The target is a DUF306 domain-containing protein from Actinomycetes, and the sequence shown may be a single domain of it. Its site is a surface of strands and neighbouring loops, and the binder is a 119-residue nanobody.

Target sequence: MDSFEGAWGSTEPGEPHLQFAADGTVVGSDGCNRLMRKWTLEDGVIYFHQMVSTMMYCEGVDTWLQAAASARRQGETLQVFGRAGVQIGVLPRSA

Starting binder: EVKLVESGGGLVQPGGSLRLSCAASGFTSSIYVMGWYRQTPGKQRDLVADIYSSGNTNYGDSVKGRFTISRDNTKNTVYLQMNSLKPEDTAVYYCARMYLTDDDGGYYWGQGTQVTVSS

Backbone model:
């Protein structure tokens, strides 16, 4: 069982979330657009590879999750990092 | 060849109900996001509801509590039950499905079905 599997974040409008599947895919939203990506796991770090996204505009929504390159679980949160290795956000574990 | 076919639109009075169907064919991935967007002239398409292959559902604020998305995986079909319809629900409703394979990915739209809520 992979400790990253399942849902992170919130499905409420404007909120980002990801749902990891064991087959190496993850689906979710950056709060505005639907995202689907591939992921791999190495030494406790999730690396994101491909991305398919809708291309809509949502006024007032911070779409930071689109910039995700990697992630790491810390307790009940998923820390998300951009390409520069800088933390760009967090997603709490969903119910 | 991938294909999305919508049906079930039409004219209905305020307070009425409609059920939309979207049948998918030609998709090879079991991982997907599929659902409904709606569009009025001059505006972009807005999320109405979608369902992930895992079973999780999402709804736009304006329809939450009134619309229900469901699916039948044996028919590769999603359904949108629309209750308590209001004139502001008038729009073209588009089925959409996202897919991702090892080499490719996309987000497909159906041709749309008109829903008109008018007294």
């Amino acid at each position: 069982m992979d400790s990253f599997e399942g849902a992170w974040g919130s499905t409420e409008p404007g909120e980002p979330h990801l749902q990891f599947a064991a087959d190496g895919t993850v689906v979710g939203s950056d709060g505005c657009n639907r995202l689907m990506r591939k992921w791999t796991l190495e030494d406790g770090v999730i690396y994101f590879h491909q991305m398919v996204s809708t291309m809509m505009y949502c006024e007032g929504v911070d779409t930071w999750l689109q910039a995700a390159a990697s992630a790491r679980r810390q307790g009940e949160t998923l820390q998300v990092f951009g390409r520069a290795g800088v933390q760009i956000g967090v997603l709490p574990r969903s119910a | 060849e991938v294909k999305l076919v919508e049906s079930g639109g039409g004219l209905v009075q305020p307070g009425g109900s409609l059920r939309l169907s979207c049948a998918a064919s030609g998709f090879t991935s079991s991982i997907y996001v599929m659902g409904w967007y709606r569009q009025t002239p001059g505006k972009q398409r807005d999320l109405v509801a979608d369902i992930y292959s895992s079973g999780n559902t999402n709804y736009g604020d304006s329809v939450k509590g009134r619309f229900t998305i469901s699916r039948d995986n044996t028919k590769n079909t999603v359904y949108l039950q629309m209750n308590s319809l209001k004139p502001e629900d008038t729009a073209v409703y588009y089925c959409a499905r996202m897919y991702l394979t090892d080499d490719d990915g996309g987000y497909y739209w159906g041709q749309g079905t008109q829903v008109t809520v008018s007294s």

Numbering runs sequentially along each chain, without an antibody scheme. The target's strands present V27, R34, M36 and K38, while its loops supply D23 and the stretch from Q50 to Y57. Every structure and effect on binding described here comes from computation rather than experiment.

Each trial edits the template, meaning the best binder so far. Residues belong to the binder unless identified as the target's.

## Trial 1: T101I

What does T101I in CDR3 mean for binding? It impairs predicted binding. T101 hydrogen bonds through its backbone to target Q50, whereas the isoleucine variant cannot be placed reliably. Isoleucine has the same backbone, so that bond alone does not explain the loss. The starting design remains the template.

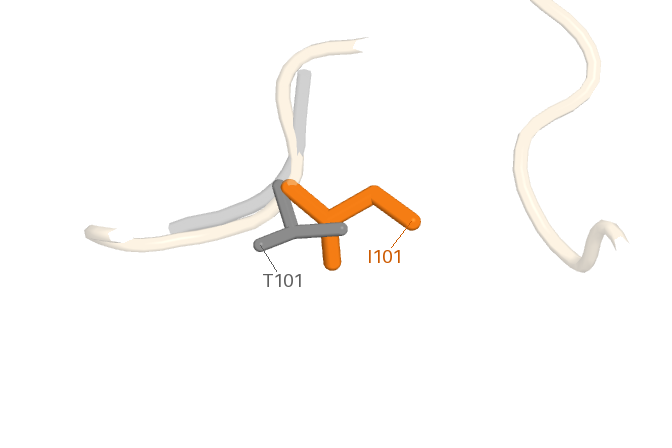
T101I, with the old side chain gray and the new one orange; target residues, blue in close-ups, are too distant to be drawn here. The close-ups each come from a single predicted structure, whose polar contacts are dashed; some don't hold up in repeat predictions, and the text doesn't count them.

## Trial 2: T57N and M98Y

Do T57N and M98Y help or harm binding? They harm it greatly in the prediction, and both are dropped. T57 in CDR2 has no steady target contact, while M98 in CDR3 lies against target R34, M36, V52 and S53. The variant finds no dependable pose. A tyrosine hydroxyl may suit that environment poorly, but neither edit is tested alone.

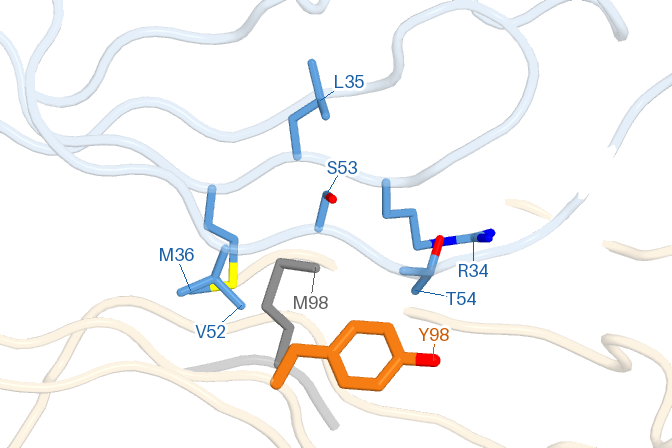
M98Y with target R34, M36, V52 and S53.

## Trial 3: T101S and Y107L

What do T101S and Y107L, both in CDR3, do to binding? They enhance predicted binding and enter the template. Serine keeps the backbone hydrogen bond to target Q50, and leucine rests on target T54 as tyrosine does. Elsewhere, Y52 leaves target G28. Smaller side chains appear sufficient here, but the contacts neither explain the gain nor assign it to one edit.

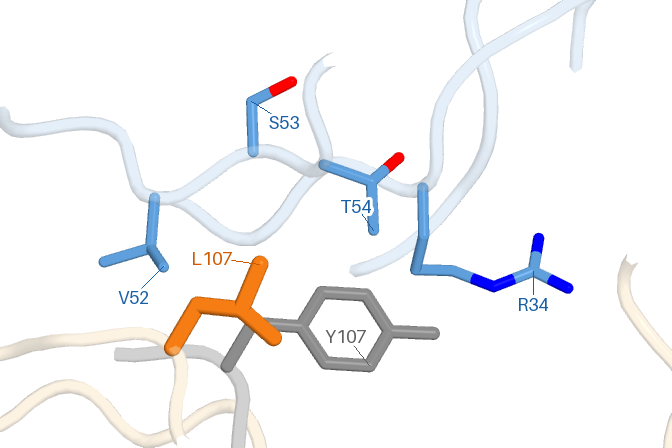
Y107L with target R34, V52, S53 and T54.

## Trial 4: Y52N and G105S

How does binding fare with Y52N and G105S? It is predicted to stay about the same, so the template stands. Y52 in CDR2 hydrogen bonds to target H17 and R34 and packs against target V27 and R34; asparagine only grazes that valine. In CDR3, S105 adds a faint touch on target M51. New packing, including L100 on target V52, may offset the losses.

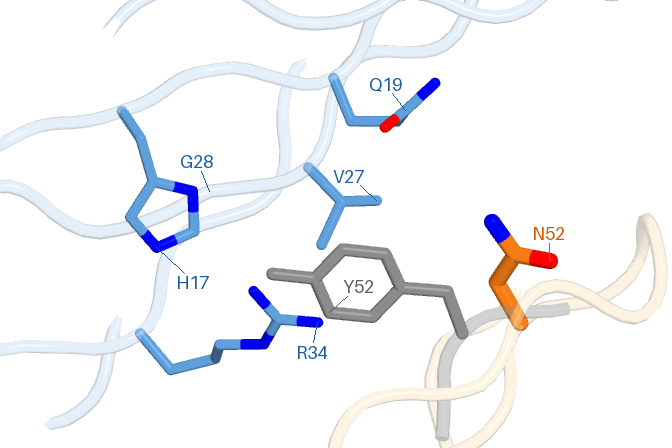
Y52N with target H17, Q19, V27 and R34.

## Trial 5: V33L

Does V33L in CDR1 help or harm binding? It helps, as modelled, and is carried forward. Valine contacts target V27 and R34, while the longer leucine keeps only the arginine. Y52 trades its hydrogen bonds to target H17 and R34 for one to target D23. N58 gains target R34, Q44 gains packing on target Y57, and Y37 leaves target M56. The benefit may come from this wider resettling.

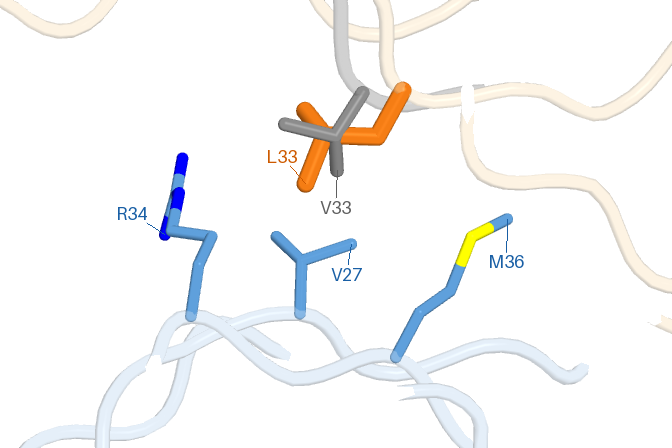
V33L with target V27, R34 and M36.

## Trial 6: G55I

What does G55I in CDR2 do to binding? It leaves predicted binding essentially unchanged and is not kept. Glycine makes no lasting contact, and isoleucine merely brushes target Q19. L33, Y52 and N56 gain some packing while Q44 and L100 lose some. The added hydrophobic bulk seems too peripheral to matter.

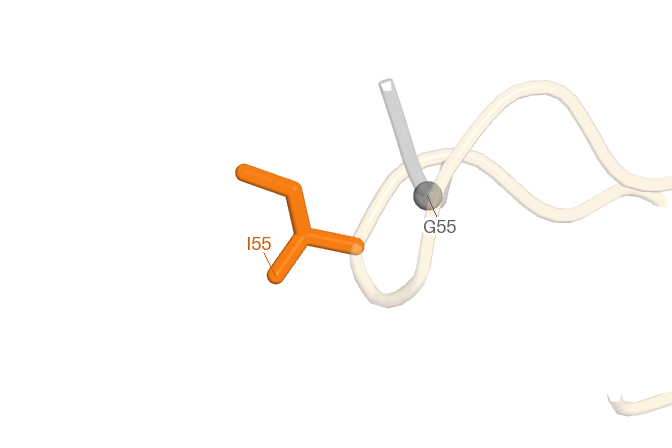
G55I, with the old binder laid onto the new pose and no target residue near enough to draw.

## Trial 7: D50E and D102S

What do D50E and D102S mean for binding? They severely impair predicted binding and are discarded. D50 in CDR2 forms a salt bridge with target R34, while D102 in CDR3 only skims target K38 and Q50. The variant has no reliable placement. Glutamate keeps the charge but adds a carbon, which may spoil the bridge's geometry, although D102S could also contribute.

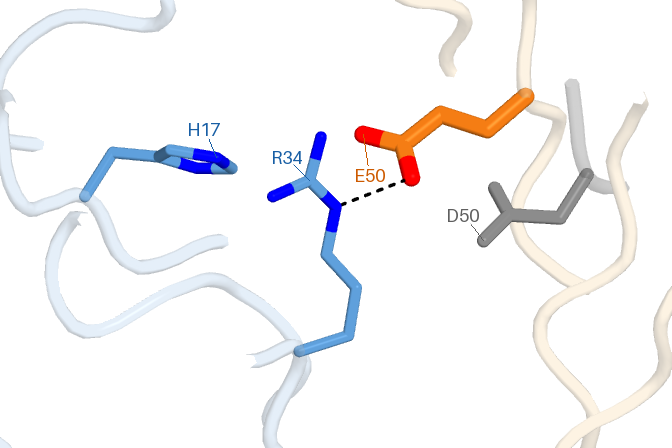
D50E with target H17 and R34.

## Trial 8: N58Y and M98F

Do N58Y and M98F help or harm binding? They are predicted to help, and both join the template. In CDR2, tyrosine keeps asparagine's contact with target R34 and also reaches target T11. F98 covers the same target residues as methionine: R34, L35, M36, V52 and S53.

Elsewhere, L33 regains target V27, framework L47 meets target R34, and D102 forms a salt bridge with target K38. Aromatic rings plausibly suit the flat arginine group and the nonpolar patch beside it, though the credit belongs to the pair.

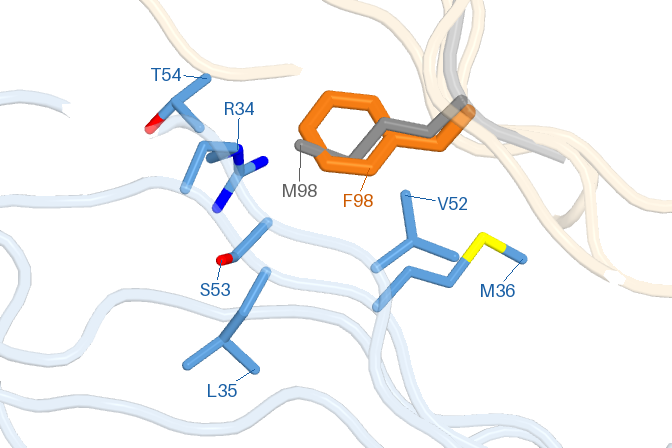
M98F with target R34, L35, M36, V52 and S53.

## Trial 9: I31F

What does I31F in CDR1 do to binding? It sharply impairs computed binding, so I31 stays. Isoleucine sits against target D23 and T25, but phenylalanine retains only the threonine, and F98 loses target L35. The rigid ring may fit this edge poorly and shift the binder, though the contact changes are modest for so large a loss.

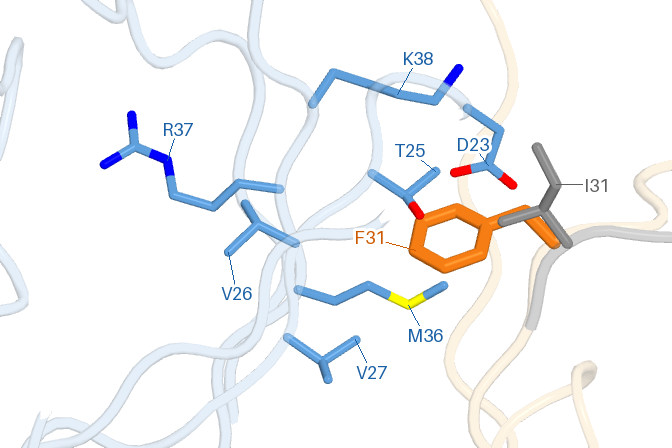
I31F with target D23, T25, V27 and M36 among the residues drawn.

## Trial 10: S53K

How does binding fare with S53K in CDR2? Far worse, by prediction, and the edit is dropped. Serine and lysine both only graze target D23, so the new positive charge earns no salt bridge. Meanwhile, the bridge from D102 to target K38 disappears. These contacts do not fully explain the size of the drop.

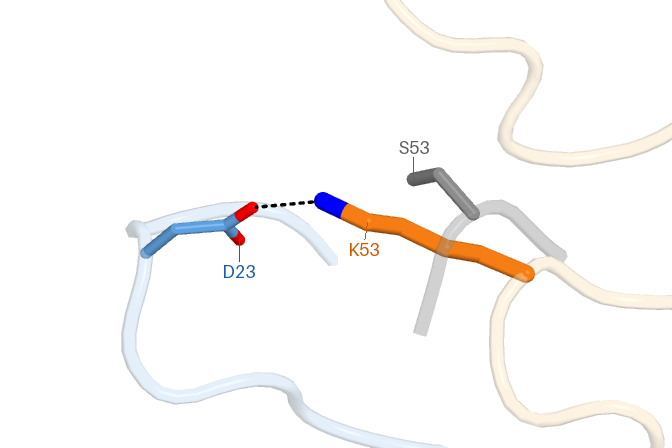
Binder edit S53K with target D23.

## Trial 11: G55I and L107I

Do G55I and L107I help or harm binding? Neither, really, in the prediction, and the template stays. Position 55 makes no steady contact either way. I107 keeps target T54 and adds target V52, and F98 also reaches target T54. However, L33 loses target V27 and R34, and Y52 loses target A21, so gains and losses may cancel.

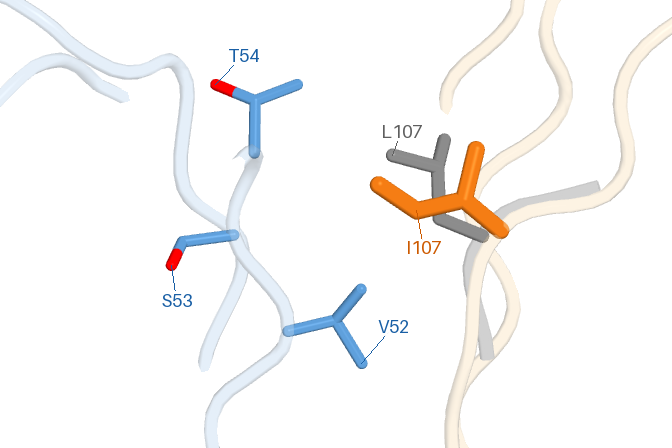
L107I with target V52, S53 and T54.

## Trial 12: D50A

What does D50A do to binding? It greatly impairs predicted binding, and D50 is retained. Alanine removes the carboxylate that pairs with target R34, and no trustworthy pose emerges. Because this edit comes alone, it shows that the aspartate matters, most likely through its salt bridge.

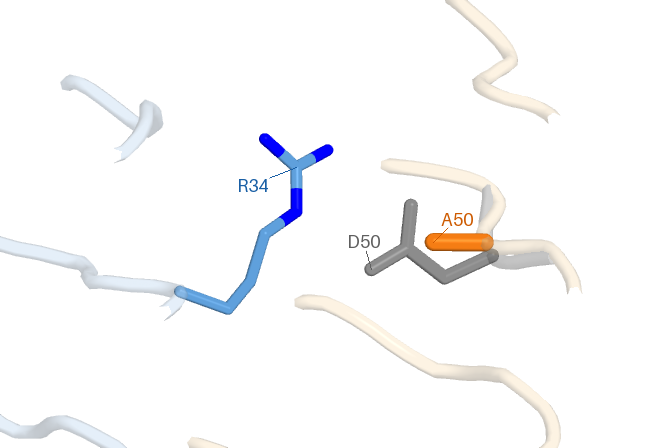
D50A with target R34, the variant laid onto the earlier design's pose.

## Trial 13: T57P

What does T57P mean for binding? No appreciable effect is predicted, and the template is unchanged. Neither threonine nor proline holds a contact with the target, though L47 slips off target R34. Proline restricts the backbone, but this position appears to tolerate it.

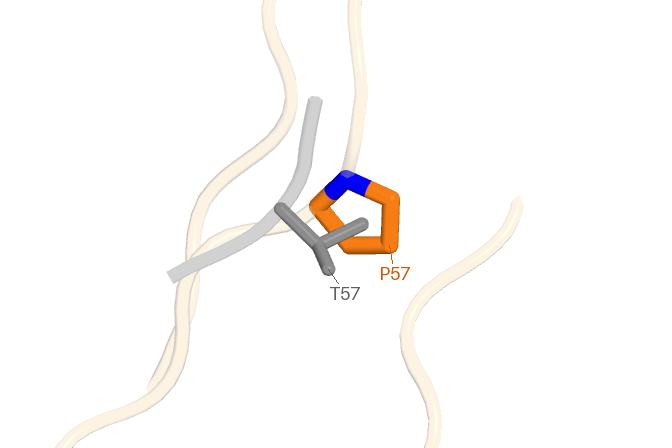
T57P, with no target residue close enough to draw.

## Trial 14: T57P and G105S

Do T57P and G105S help or harm binding? Neither, as modelled, so they are set aside. P57 stays clear of the target, and S105 lightly touches target Q50 and V52, where glycine brushes only the valine. L47 loses target R34, and D102 loses its salt bridge to target K38, which suggests that this bridge is dispensable.

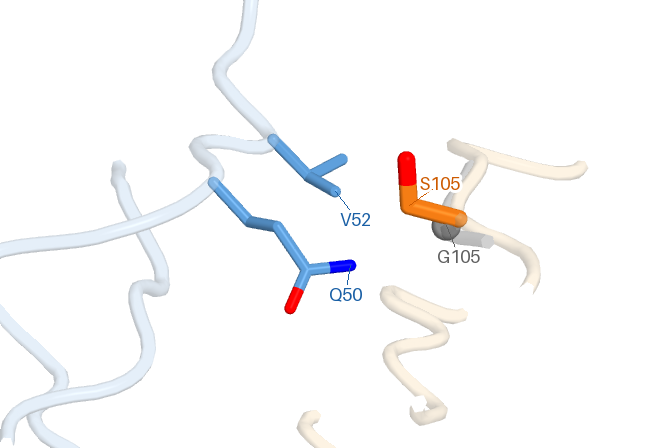
G105S with target Q50 and V52.

## Trial 15: L107I

What does L107I alone do to binding? It leaves predicted binding about where it is, and leucine stays. Both isomers rest on target T54, and isoleucine also reaches target V52. At the same time, L100 loses target V52 and F98 loses target L35, so packing seems to be redistributed without net gain.

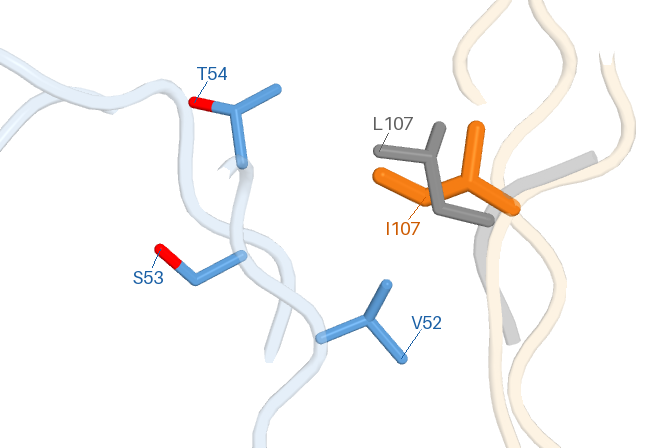
L107I with target V52, S53 and T54.

## Trial 16: Y32I

How does binding fare with Y32I in CDR1? It is predicted to suffer badly, so Y32 remains. Tyrosine only skims target M36, isoleucine makes no stable contact, and L47 leaves target R34. Such small changes do not account for the result. The ring may instead support the shape of the binder's own loops.

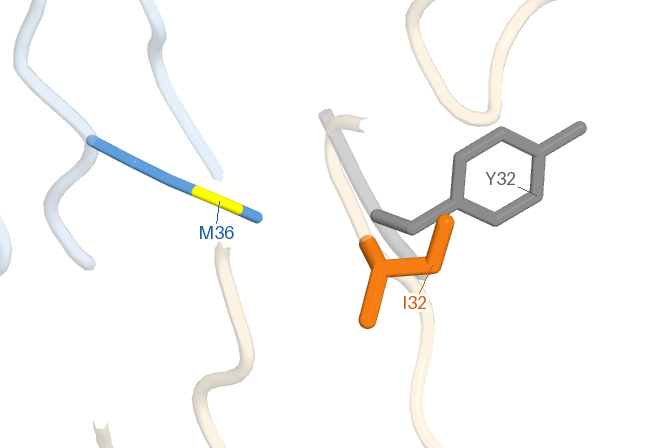
Y32I with target M36.

## Trial 17: G106R and L107Y

Do G106R and L107Y in CDR3 help or harm binding? They harm predicted binding severely and are discarded. In the template, G106 grazes target V52 and L107 lies on target T54; the variant cannot be placed with confidence. The starting design accommodates Y107, so suspicion falls on swapping flexible glycine for bulky, charged arginine, but that edit is not isolated.

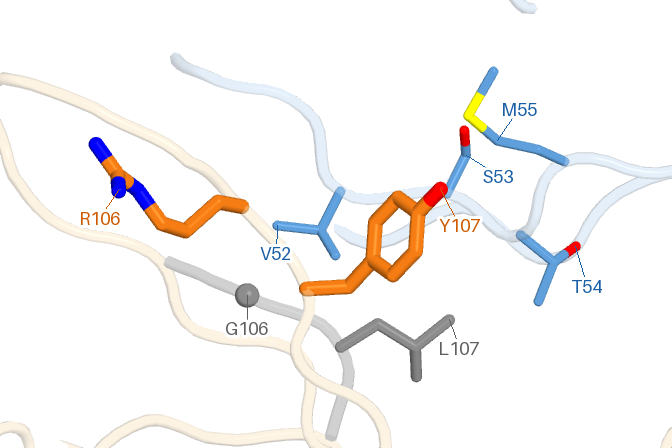
G106R and L107Y with target V52, S53, T54 and M55.

## Trial 18: G105S and L107I

What do G105S and L107I do to binding? They leave computed binding much the same and are not adopted. S105 adds a slight touch on target M51, and I107 adds target V52 while holding target T54. In possible compensation, I31, Q44 and L47 lose packing on target T25, Y57 and R34, respectively.

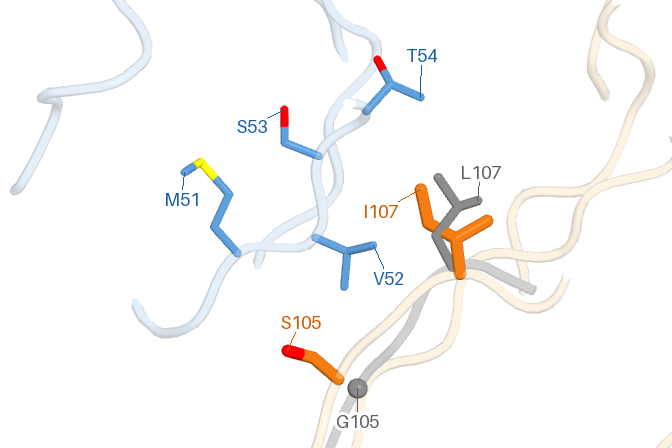
G105S and L107I with target M51, V52, S53 and T54.

## Trial 19: L33Q and D50W

What do L33Q and D50W mean for binding? They strongly impair predicted binding, and the template stands. L33 packs against target V27 and R34, and D50 pairs with that arginine; the variant has no convincing pose. Losing the salt bridge is a likely cause, in line with D50A, though polar glutamine and bulky tryptophan may add their own costs.

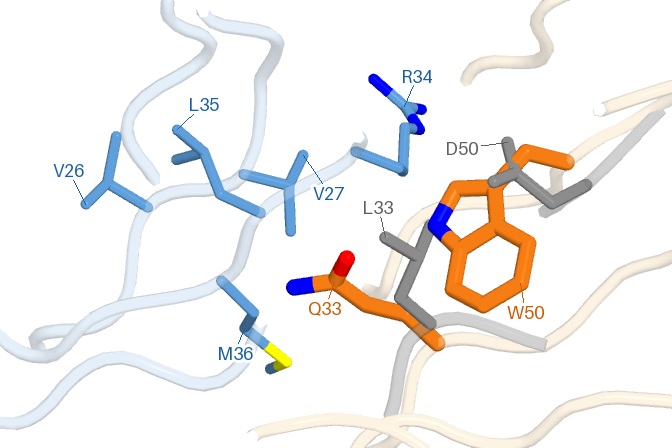
L33Q and D50W with target V27, R34 and M36, the variant laid onto the earlier design's pose.

## The resulting design

The best design is the template from trial 8, carrying V33L, N58Y, M98F, T101S and Y107L. Its predicted binding is far better than that of the starting binder, and its interface is modelled with moderate confidence.

Final binder: EVKLVESGGGLVQPGGSLRLSCAASGFTSSIYLMGWYRQTPGKQRDLVADIYSSGNTYYGDSVKGRFTISRDNTKNTVYLQMNSLKPEDTAVYYCARFYLSDDDGGLYWGQGTQVTVSS

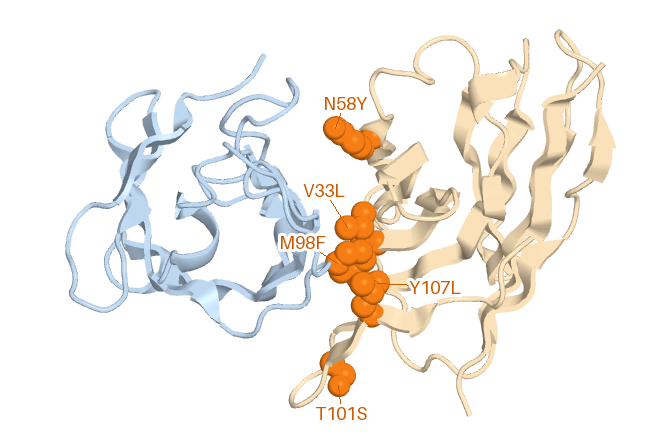
The final complex, with the target pale blue, the binder pale orange and side chains that differ from the start as orange spheres.

The predictions favor a binder organized around target R34, with aspartate at position 50 supplying the countercharge and L33, L47, Y58 and F98 packing around the arginine. Nonpolar F98 and L100 cover target M36 and V52, and either leucine or isoleucine at 107 suits target T54. A small polar residue at 101 is favored where the backbone hydrogen bonds to target K38 and Q50. At the edges, I31 meets target D23 and T25, and framework Q44 meets target M56 and Y57. The edits tried at 52, 55, 57 and 105 in the neutral trials bring no predicted gain.

The predictions argue against replacing D50 or Y32, and against phenylalanine at 31, lysine at 53 and isoleucine at 101. Tyrosine at 98 and arginine at 106 also look best avoided, with less certainty because each is tried only alongside another edit.